# A minibinder against a Bacillales spore coat protein

The starting design is a 92-residue minibinder that lays its second and third helices, and the loop between them, against a helical face of a spore coat protein from Bacillales. All structures and outcomes here are computed predictions, judged at the interface, and none is measured.

Target sequence: MDCDQSESQCGIDSATLKGILEKSLEVETELLRTYTITSERLHGNEQLKDRLQNFAEGNAKRSRQLIEELEQMKS

Starting design: SIIEEKLREAKRLQRELKKARTKKELREVKVKVLENAFDVDPIYKLKLKPEDIVKFNKKASKAKDEEKPKIIKEFLEELIKDYEEAIKRMNQ

Backbone model:
């Protein structure tokens, strides 16, 4: 569905949607970096280290998916 | 260009990796490698994806201490190759 022309039948225009996805990508990428670096600096808390690494895996997957969505919006 | 700066930094990190003698020094090199790899604009269309960076870190983290330098070295080589190929695409 293309949201750039619809008012009442599409809840969001394409420029607004793109902005949301771009901001979401920024957040996911920042969390990816933060969780990965923090997990590397943890000492003596292996459970939290593992949890942060798992969080970072999710951030990485969503980052890739958001990049793919944003690339499709250019075409 | 930013990617050329990242390439120069990655090559500097190769030299630092060769000089690292302690677990602390090795960890510091690994962190710098991660920071270099994470901060790349999608416009460069690198082959290494965020998931690959996380996989590298997890593999190095779980490996025996004597194996960690090899894992970091191999990732750096792949990263440098990716940057060099991206720069080549920019120049065509």
């Amino acid at each position: 569905m293309d949201c750039d022309q619809s008012e009442s039948q599409c809840g969001i225009d394409s420029a607004t949607l793109k902005g949301i996805l771009e901001k979401s990508l920024e957040v996911e990428t920042e969390l990816l970096r933060t969780y990965t670096i923090t997990s590397e600096r943890l000492h003596g808390n292996e459970q939290l280290k593992d949890r942060l690494q798992n969080f970072a895996e999710g951030n990485a997957k969503r980052s890739r998916q958001l990049i793919e969505e944003l690339e499709q919006m250019k075409s | 260009s930013i990617i050329e700066e990242k390439l120069r930094e990655a090559k500097r990190l190769q030299r630092e990796l060769k000089k690292a003698r302690t677990k602390k020094e090795l960890r510091e090199v690994k962190v710098k490698v991660l920071e270099n790899a994470f901060d790349v604009d999608p416009i460069y269309k690198l082959k290494l994806k965020p998931e690959d960076i996380v996989k590298f870190n997890k593999k190095a983290s779980k490996a025996k201490d004597e194996e960690k330098p090899k894992i970091i070295k191999e990732f750096l080589e792949e990263l440098i190759k990716d940057y060099e190929e991206a720069i080549k695409r920019m120049n065509q």

On binder helix 2, Val31, Leu34, Glu35 and Phe38 cover a patch formed by target Leu32, Arg33, Thr36 and Ile37, while Lys30 pairs with target Glu40. On binder helix 3, Pro50 rests on target Ala60 and Val54 on target Ala56, while Glu51 and Lys58 form salt bridges with target Arg64 and Glu57.

Each round makes one or two substitutions in the binder and is compared with the parent sequence, meaning the best design so far.

## Helices 2 and 3 across the target's face

How do Lys58 to His and Ser61 to Phe together alter the interaction? The predicted interaction is diminished, and the parent sequence stays. In the parent, Lys58 pairs with target Glu57 and Ser61 hydrogen-bonds to target Lys49. A mostly uncharged histidine and a bulky phenylalanine probably suit these charged partners poorly, but the variant cannot be placed reliably.

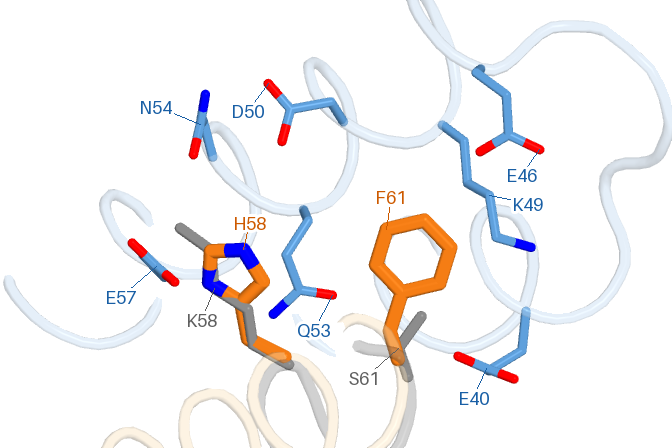
Lys58 to His and Ser61 to Phe, with old side chains in gray, new ones in orange, and target residues including Lys49, Gln53 and Glu57 in blue. Throughout, dashed lines are the polar contacts of just the one model drawn; some don't hold up in repeat predictions, and the text doesn't count them.

Does binding go up, go down or stay flat with Leu34 to Gln and Asn57 to Tyr? Down, by prediction, so neither is kept. Binder Leu34 lies against target Thr36 and Ile37, and binder Asn57 also meets that threonine. Added polarity at one position or bulk at the other could disturb this patch, though the model settles on no clear arrangement.

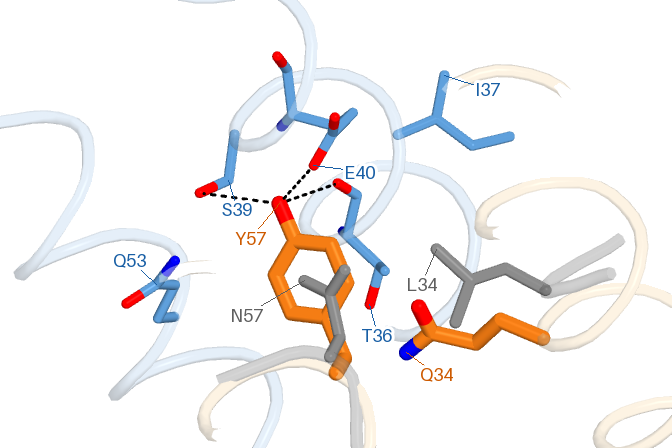
Leu34 to Gln and Asn57 to Tyr near target Thr36, Ile37, Ser39 and Glu40.

Is Arg27 to Tyr enhancing, neutral or detrimental for affinity? It is predicted to be neutral and is not carried forward. The arginine only grazes target Glu40 and His43, whereas the tyrosine rests against Glu40. Binder Ser61 switches its hydrogen bond from target Lys49 to Glu40, and binder Val54 leaves target Ala56, so gains and losses may cancel.

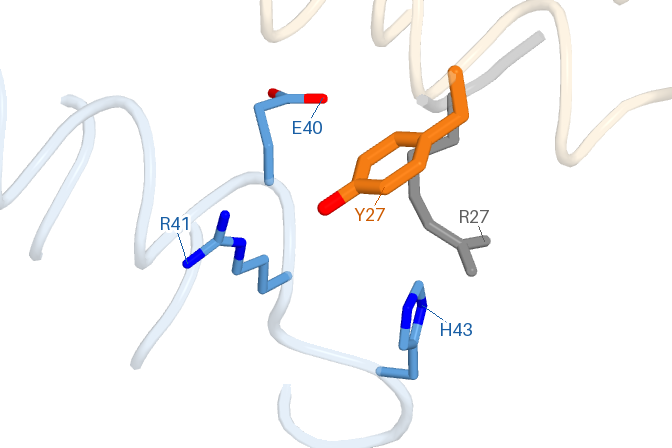
Arg27 to Tyr beside target Glu40, Arg41 and His43.

Is Leu34 to Ile with Glu51 to Lys an improvement or a regression? A regression in predicted binding, and the parent sequence stands. Leu34 normally contacts target Thr36 and Ile37, while Glu51 lies by target Lys61 and pairs with Arg64. A lysine would put positive charge beside both, and isoleucine branches closer to the backbone than leucine. Either could matter, and there is no dependable model of the complex to consult.

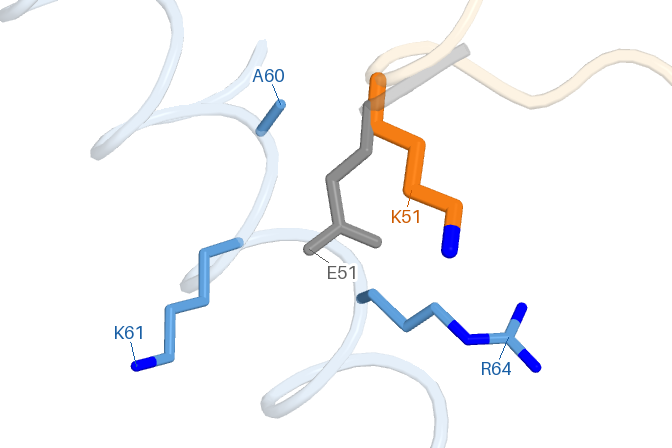
Glu51 to Lys facing target Ala60, Lys61 and Arg64.

What do Leu34 to His and Phe38 to Tyr do to the interaction? They weaken it in the prediction and are dropped. The parent's two hydrophobic side chains together cover target Leu32, Arg33, Thr36 and Ile37. Both replacements bring polar groups that may be costly to bury, although how this variant sits is uncertain.

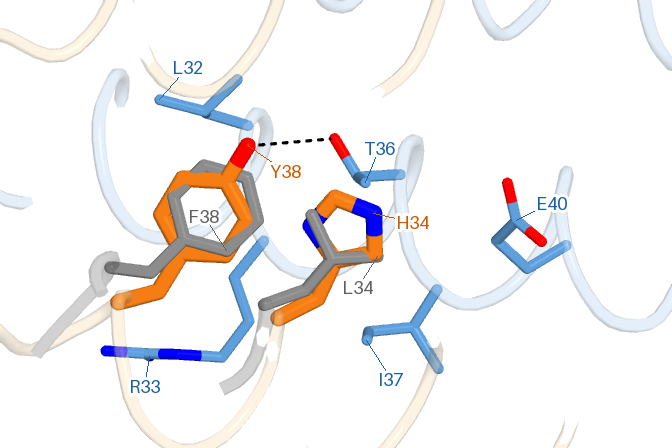
Leu34 to His and Phe38 to Tyr over target Leu32, Arg33, Thr36 and Ile37.

## Helix 2 around target Ile37

With Leu34 to Met alone, is binding up, down or flat? Predicted binding is flat, so leucine stays. Methionine keeps the contact with target Thr36 but gives up Ile37, and binder Ser61 loses its hydrogen bond to target Lys49. A flexible hydrophobic side chain of similar size seems an adequate stand-in.

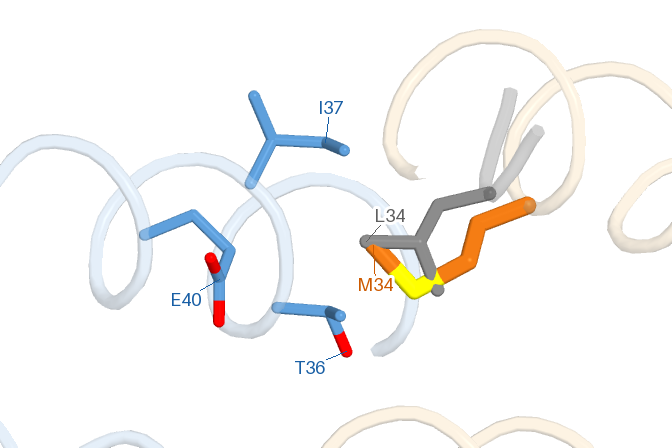
Leu34 to Met next to target Thr36, Ile37 and Glu40.

How should the effect of Val31 to Glu on affinity be classed? As neutral in the model, leaving the parent sequence unchanged. Valine's contact with target Ile37 gives way to a salt bridge with target Arg41. Binder Asn57 gains a hydrogen bond to target Ser39, but losses elsewhere, including binder Pro42 against target Ile67, may offset these gains.

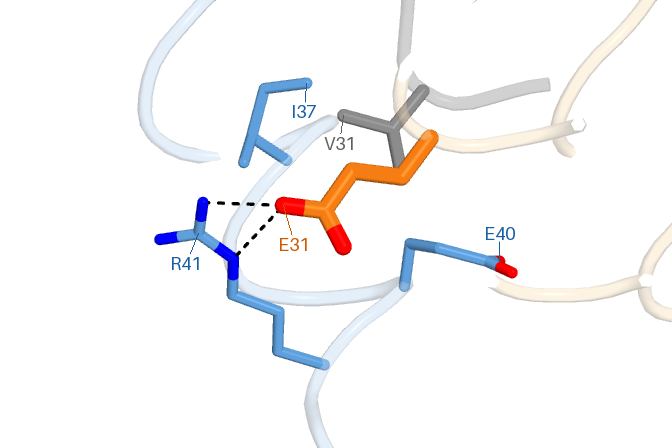
Val31 to Glu near target Ile37, Glu40 and Arg41.

Does Val31 to Tyr improve on the parent sequence or fall behind it? Neither: its predicted binding is on par, and valine stays. Tyrosine keeps the contact with target Ile37 and hydrogen-bonds to target Arg41, while other contacts shift in both directions. With three quite different side chains performing alike, this position appears tolerant.

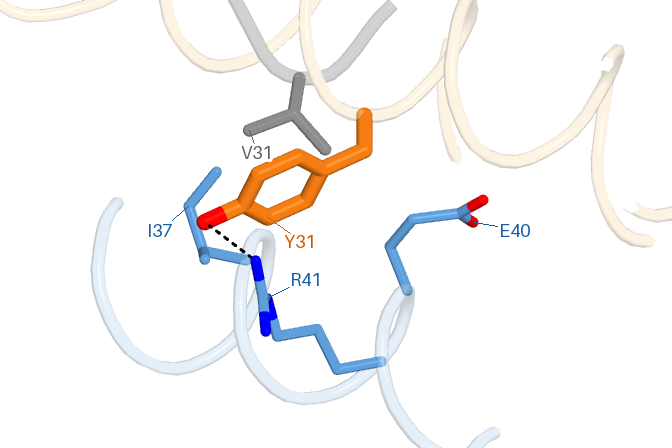
Val31 to Tyr alongside target Ile37, Glu40 and Arg41.

## The end of helix 2 and the loop

How does Tyr44 to Arg alter the interaction? The predicted interaction is greatly enhanced, and this variant becomes the parent sequence. Neither side chain at this loop position holds a steady contact with the target, and binder Ser61 loses its hydrogen bond to target Lys49. The contacts do not explain the gain.

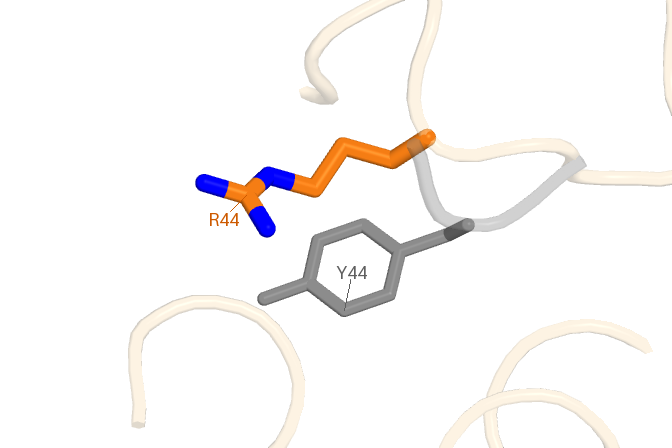
Tyr44 to Arg, with no target residue near enough to be drawn.

Do Asp39 to Leu and Lys45 to His move binding up or down, or leave it flat? Flat, as computed, and neither is adopted. Leucine gives up the salt bridge from Asp39 to target Arg33 and finds no lasting partner. Binder position 45 has no steady contact in either the current parent or the variant. The lost salt bridge thus seems dispensable, at least in this pairing.

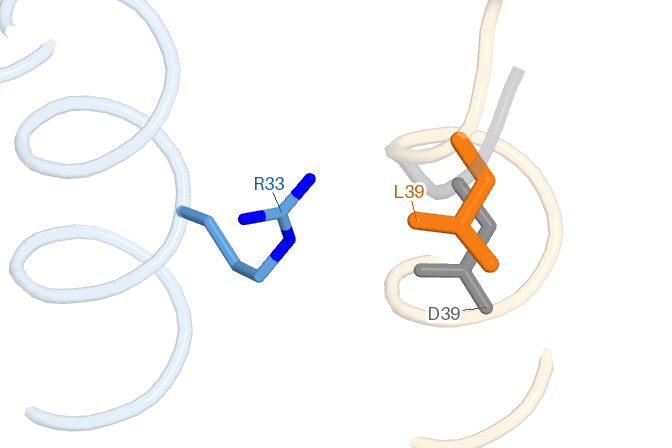
Asp39 to Leu beside target Arg33.

Is Asp41 to Val enhancing, neutral or detrimental? Enhancing for predicted affinity, so it joins Arg44 in the parent sequence. The aspartate has no stable partner on the target, whereas valine settles against target Thr29. Binder Glu35 also gains a salt bridge with target Arg33, and binder Pro50 reaches target Arg64. A small nonpolar side chain plausibly suits threonine's methyl group and extends the interface without burying a charge.

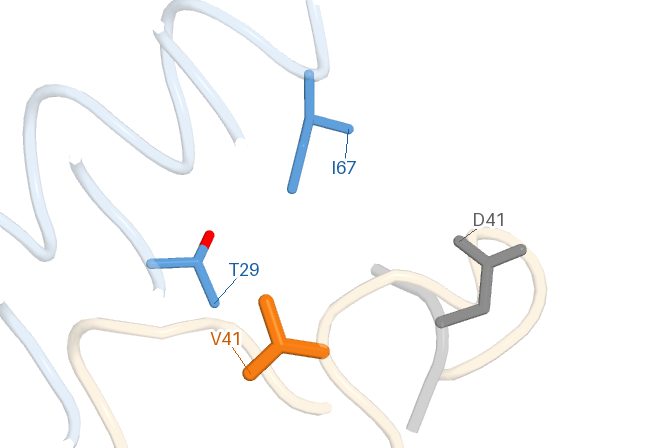
Asp41 to Val near target Thr29 and Ile67, with the old binder laid onto the new pose.

## The centre of the interface and its flanks

Is Leu34 to Ser an improvement or a regression? A large regression in predicted binding, and leucine is retained. Where leucine covers target Thr36 and Ile37, serine only brushes Ile37. Binder Arg27 also loses contact with target Glu40, and binder Glu35 its salt bridge with target Arg33. Since methionine is tolerated here, the likely cause is the loss of hydrophobic bulk.

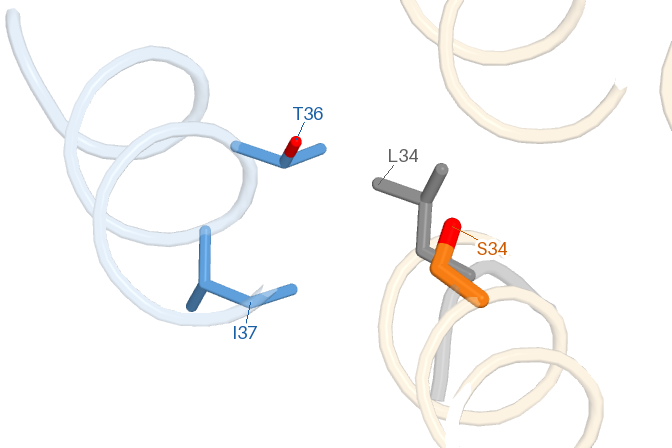
Leu34 to Ser opposite target Thr36 and Ile37.

What happens to the interaction with Phe38 to Leu and Ala60 to Thr? It is predicted to strengthen, and both substitutions enter the parent sequence. Leucine meets target Leu32, Arg33, Thr36 and Ile37, just as phenylalanine does, while binder position 60 has no steady target contact before or after. Binder Lys58 gains contact with target Gln53, and binder Glu35 loses its bridge to target Arg33. Leucine may fit the patch more comfortably, but this round cannot assign the credit to either change.

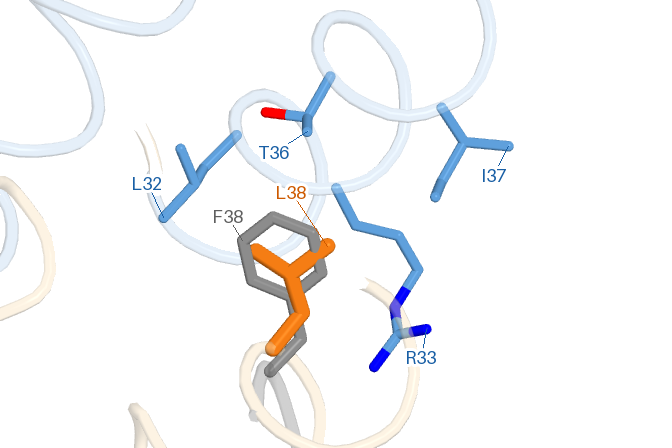
Phe38 to Leu against target Leu32, Arg33, Thr36 and Ile37.

Is binding up, down or flat with Arg27 to Lys and Leu34 to Lys? Sharply down in the prediction, so the parent sequence stays. Arg27 rests against target Glu40 and His43 in this parent, and its replacement hardly reaches them. Lys34 forms a salt bridge with target Glu40 but abandons Thr36 and Ile37. Together with the serine result, this suggests that a charge pair cannot replace hydrophobic cover here, though Lys27 may share the blame.

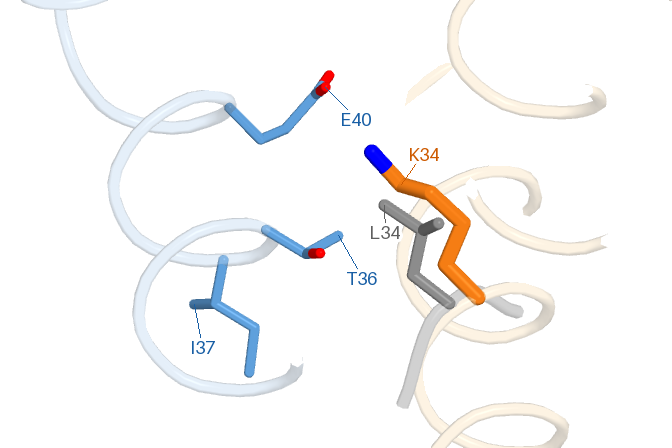
Leu34 to Lys near target Thr36, Ile37 and Glu40.

Are Glu35 to Tyr and Glu51 to Gln together enhancing, neutral or detrimental? Detrimental to modelled affinity, and neither is kept. Tyrosine retains the contact with target Ile37 and adds Arg33. Glutamine still meets target Ala60 and Arg64, but loses the salt bridge and the contact with target Lys61. Binder Lys49 now has its positive charge close to target Arg64, so removing the acid may leave a repulsion unbalanced, although the tyrosine's part is not isolated.

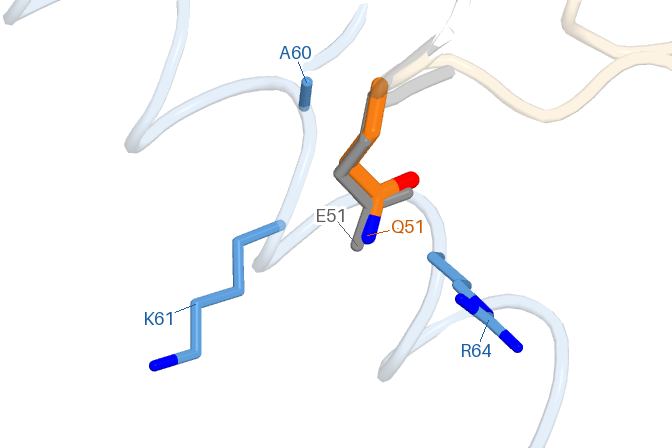
Glu51 to Gln facing target Ala60, Lys61 and Arg64.

Is Val54 to Lys a step forward or back from the parent sequence? A large step back in predicted binding, and valine remains. Valine sits against target Ala56 and Glu57, whereas lysine lies against target Ala56 and Leu32. Binder Lys58 loses its salt bridge with target Glu57 and its contact with Gln53, and a new bridge from binder Arg44 to target Glu22 does not rescue the variant. A long, charged side chain probably fits this largely nonpolar spot poorly.

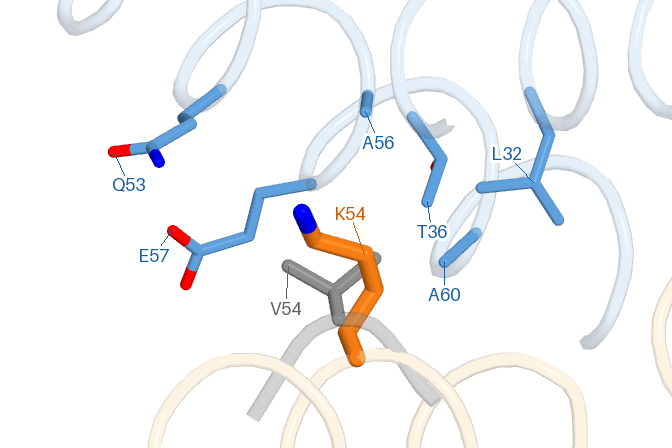
Val54 to Lys among target Leu32, Gln53, Ala56 and Glu57.

## The whole interface

The best design overall carries Phe38 to Leu, Asp41 to Val, Tyr44 to Arg and Ala60 to Thr. Its predicted binding is far better than that of the starting design, and its interface is modelled with confidence.

Final sequence: SIIEEKLREAKRLQRELKKARTKKELREVKVKVLENALDVVPIRKLKLKPEDIVKFNKKTSKAKDEEKPKIIKEFLEELIKDYEEAIKRMNQ

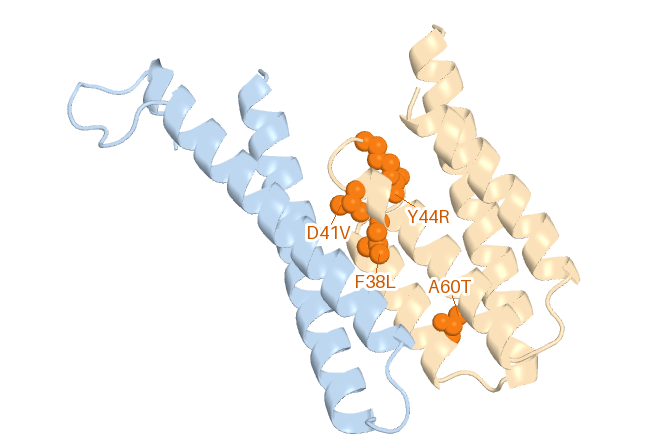
The final complex, with the target in pale blue, the binder in pale orange and the side chains that differ from the start as orange spheres.

The predictions favor a binder with a hydrophobic strip along helix 2. Position 34 does best with leucine or methionine, at the patch around target Thr36 and Ile37, and valine at position 41 extends the strip to target Thr29. Leucine at position 38 covers the target from Leu32 to Ile37, though its benefit is seen only alongside binder Thr60. On helix 3, compact Val54 is strongly preferred to lysine against target Ala56.

Around this centre, the favored design matches charges, with binder Lys30, Glu51 and Lys58 facing target Glu40, Arg64 and Glu57, respectively. Support for keeping Glu51 and Lys58 comes only from paired substitutions, and Lys30 is untested. Arginine is strongly favored over tyrosine at binder position 44 for reasons the contacts do not reveal, while positions 31, 39 and 45 tolerate the changes tried.

The predictions argue against small polar or charged side chains at binder position 34, lysine at position 54 and, less certainly, loss of the acid at position 51. They give no reason to trade nonpolar contact at the centre for an extra salt bridge.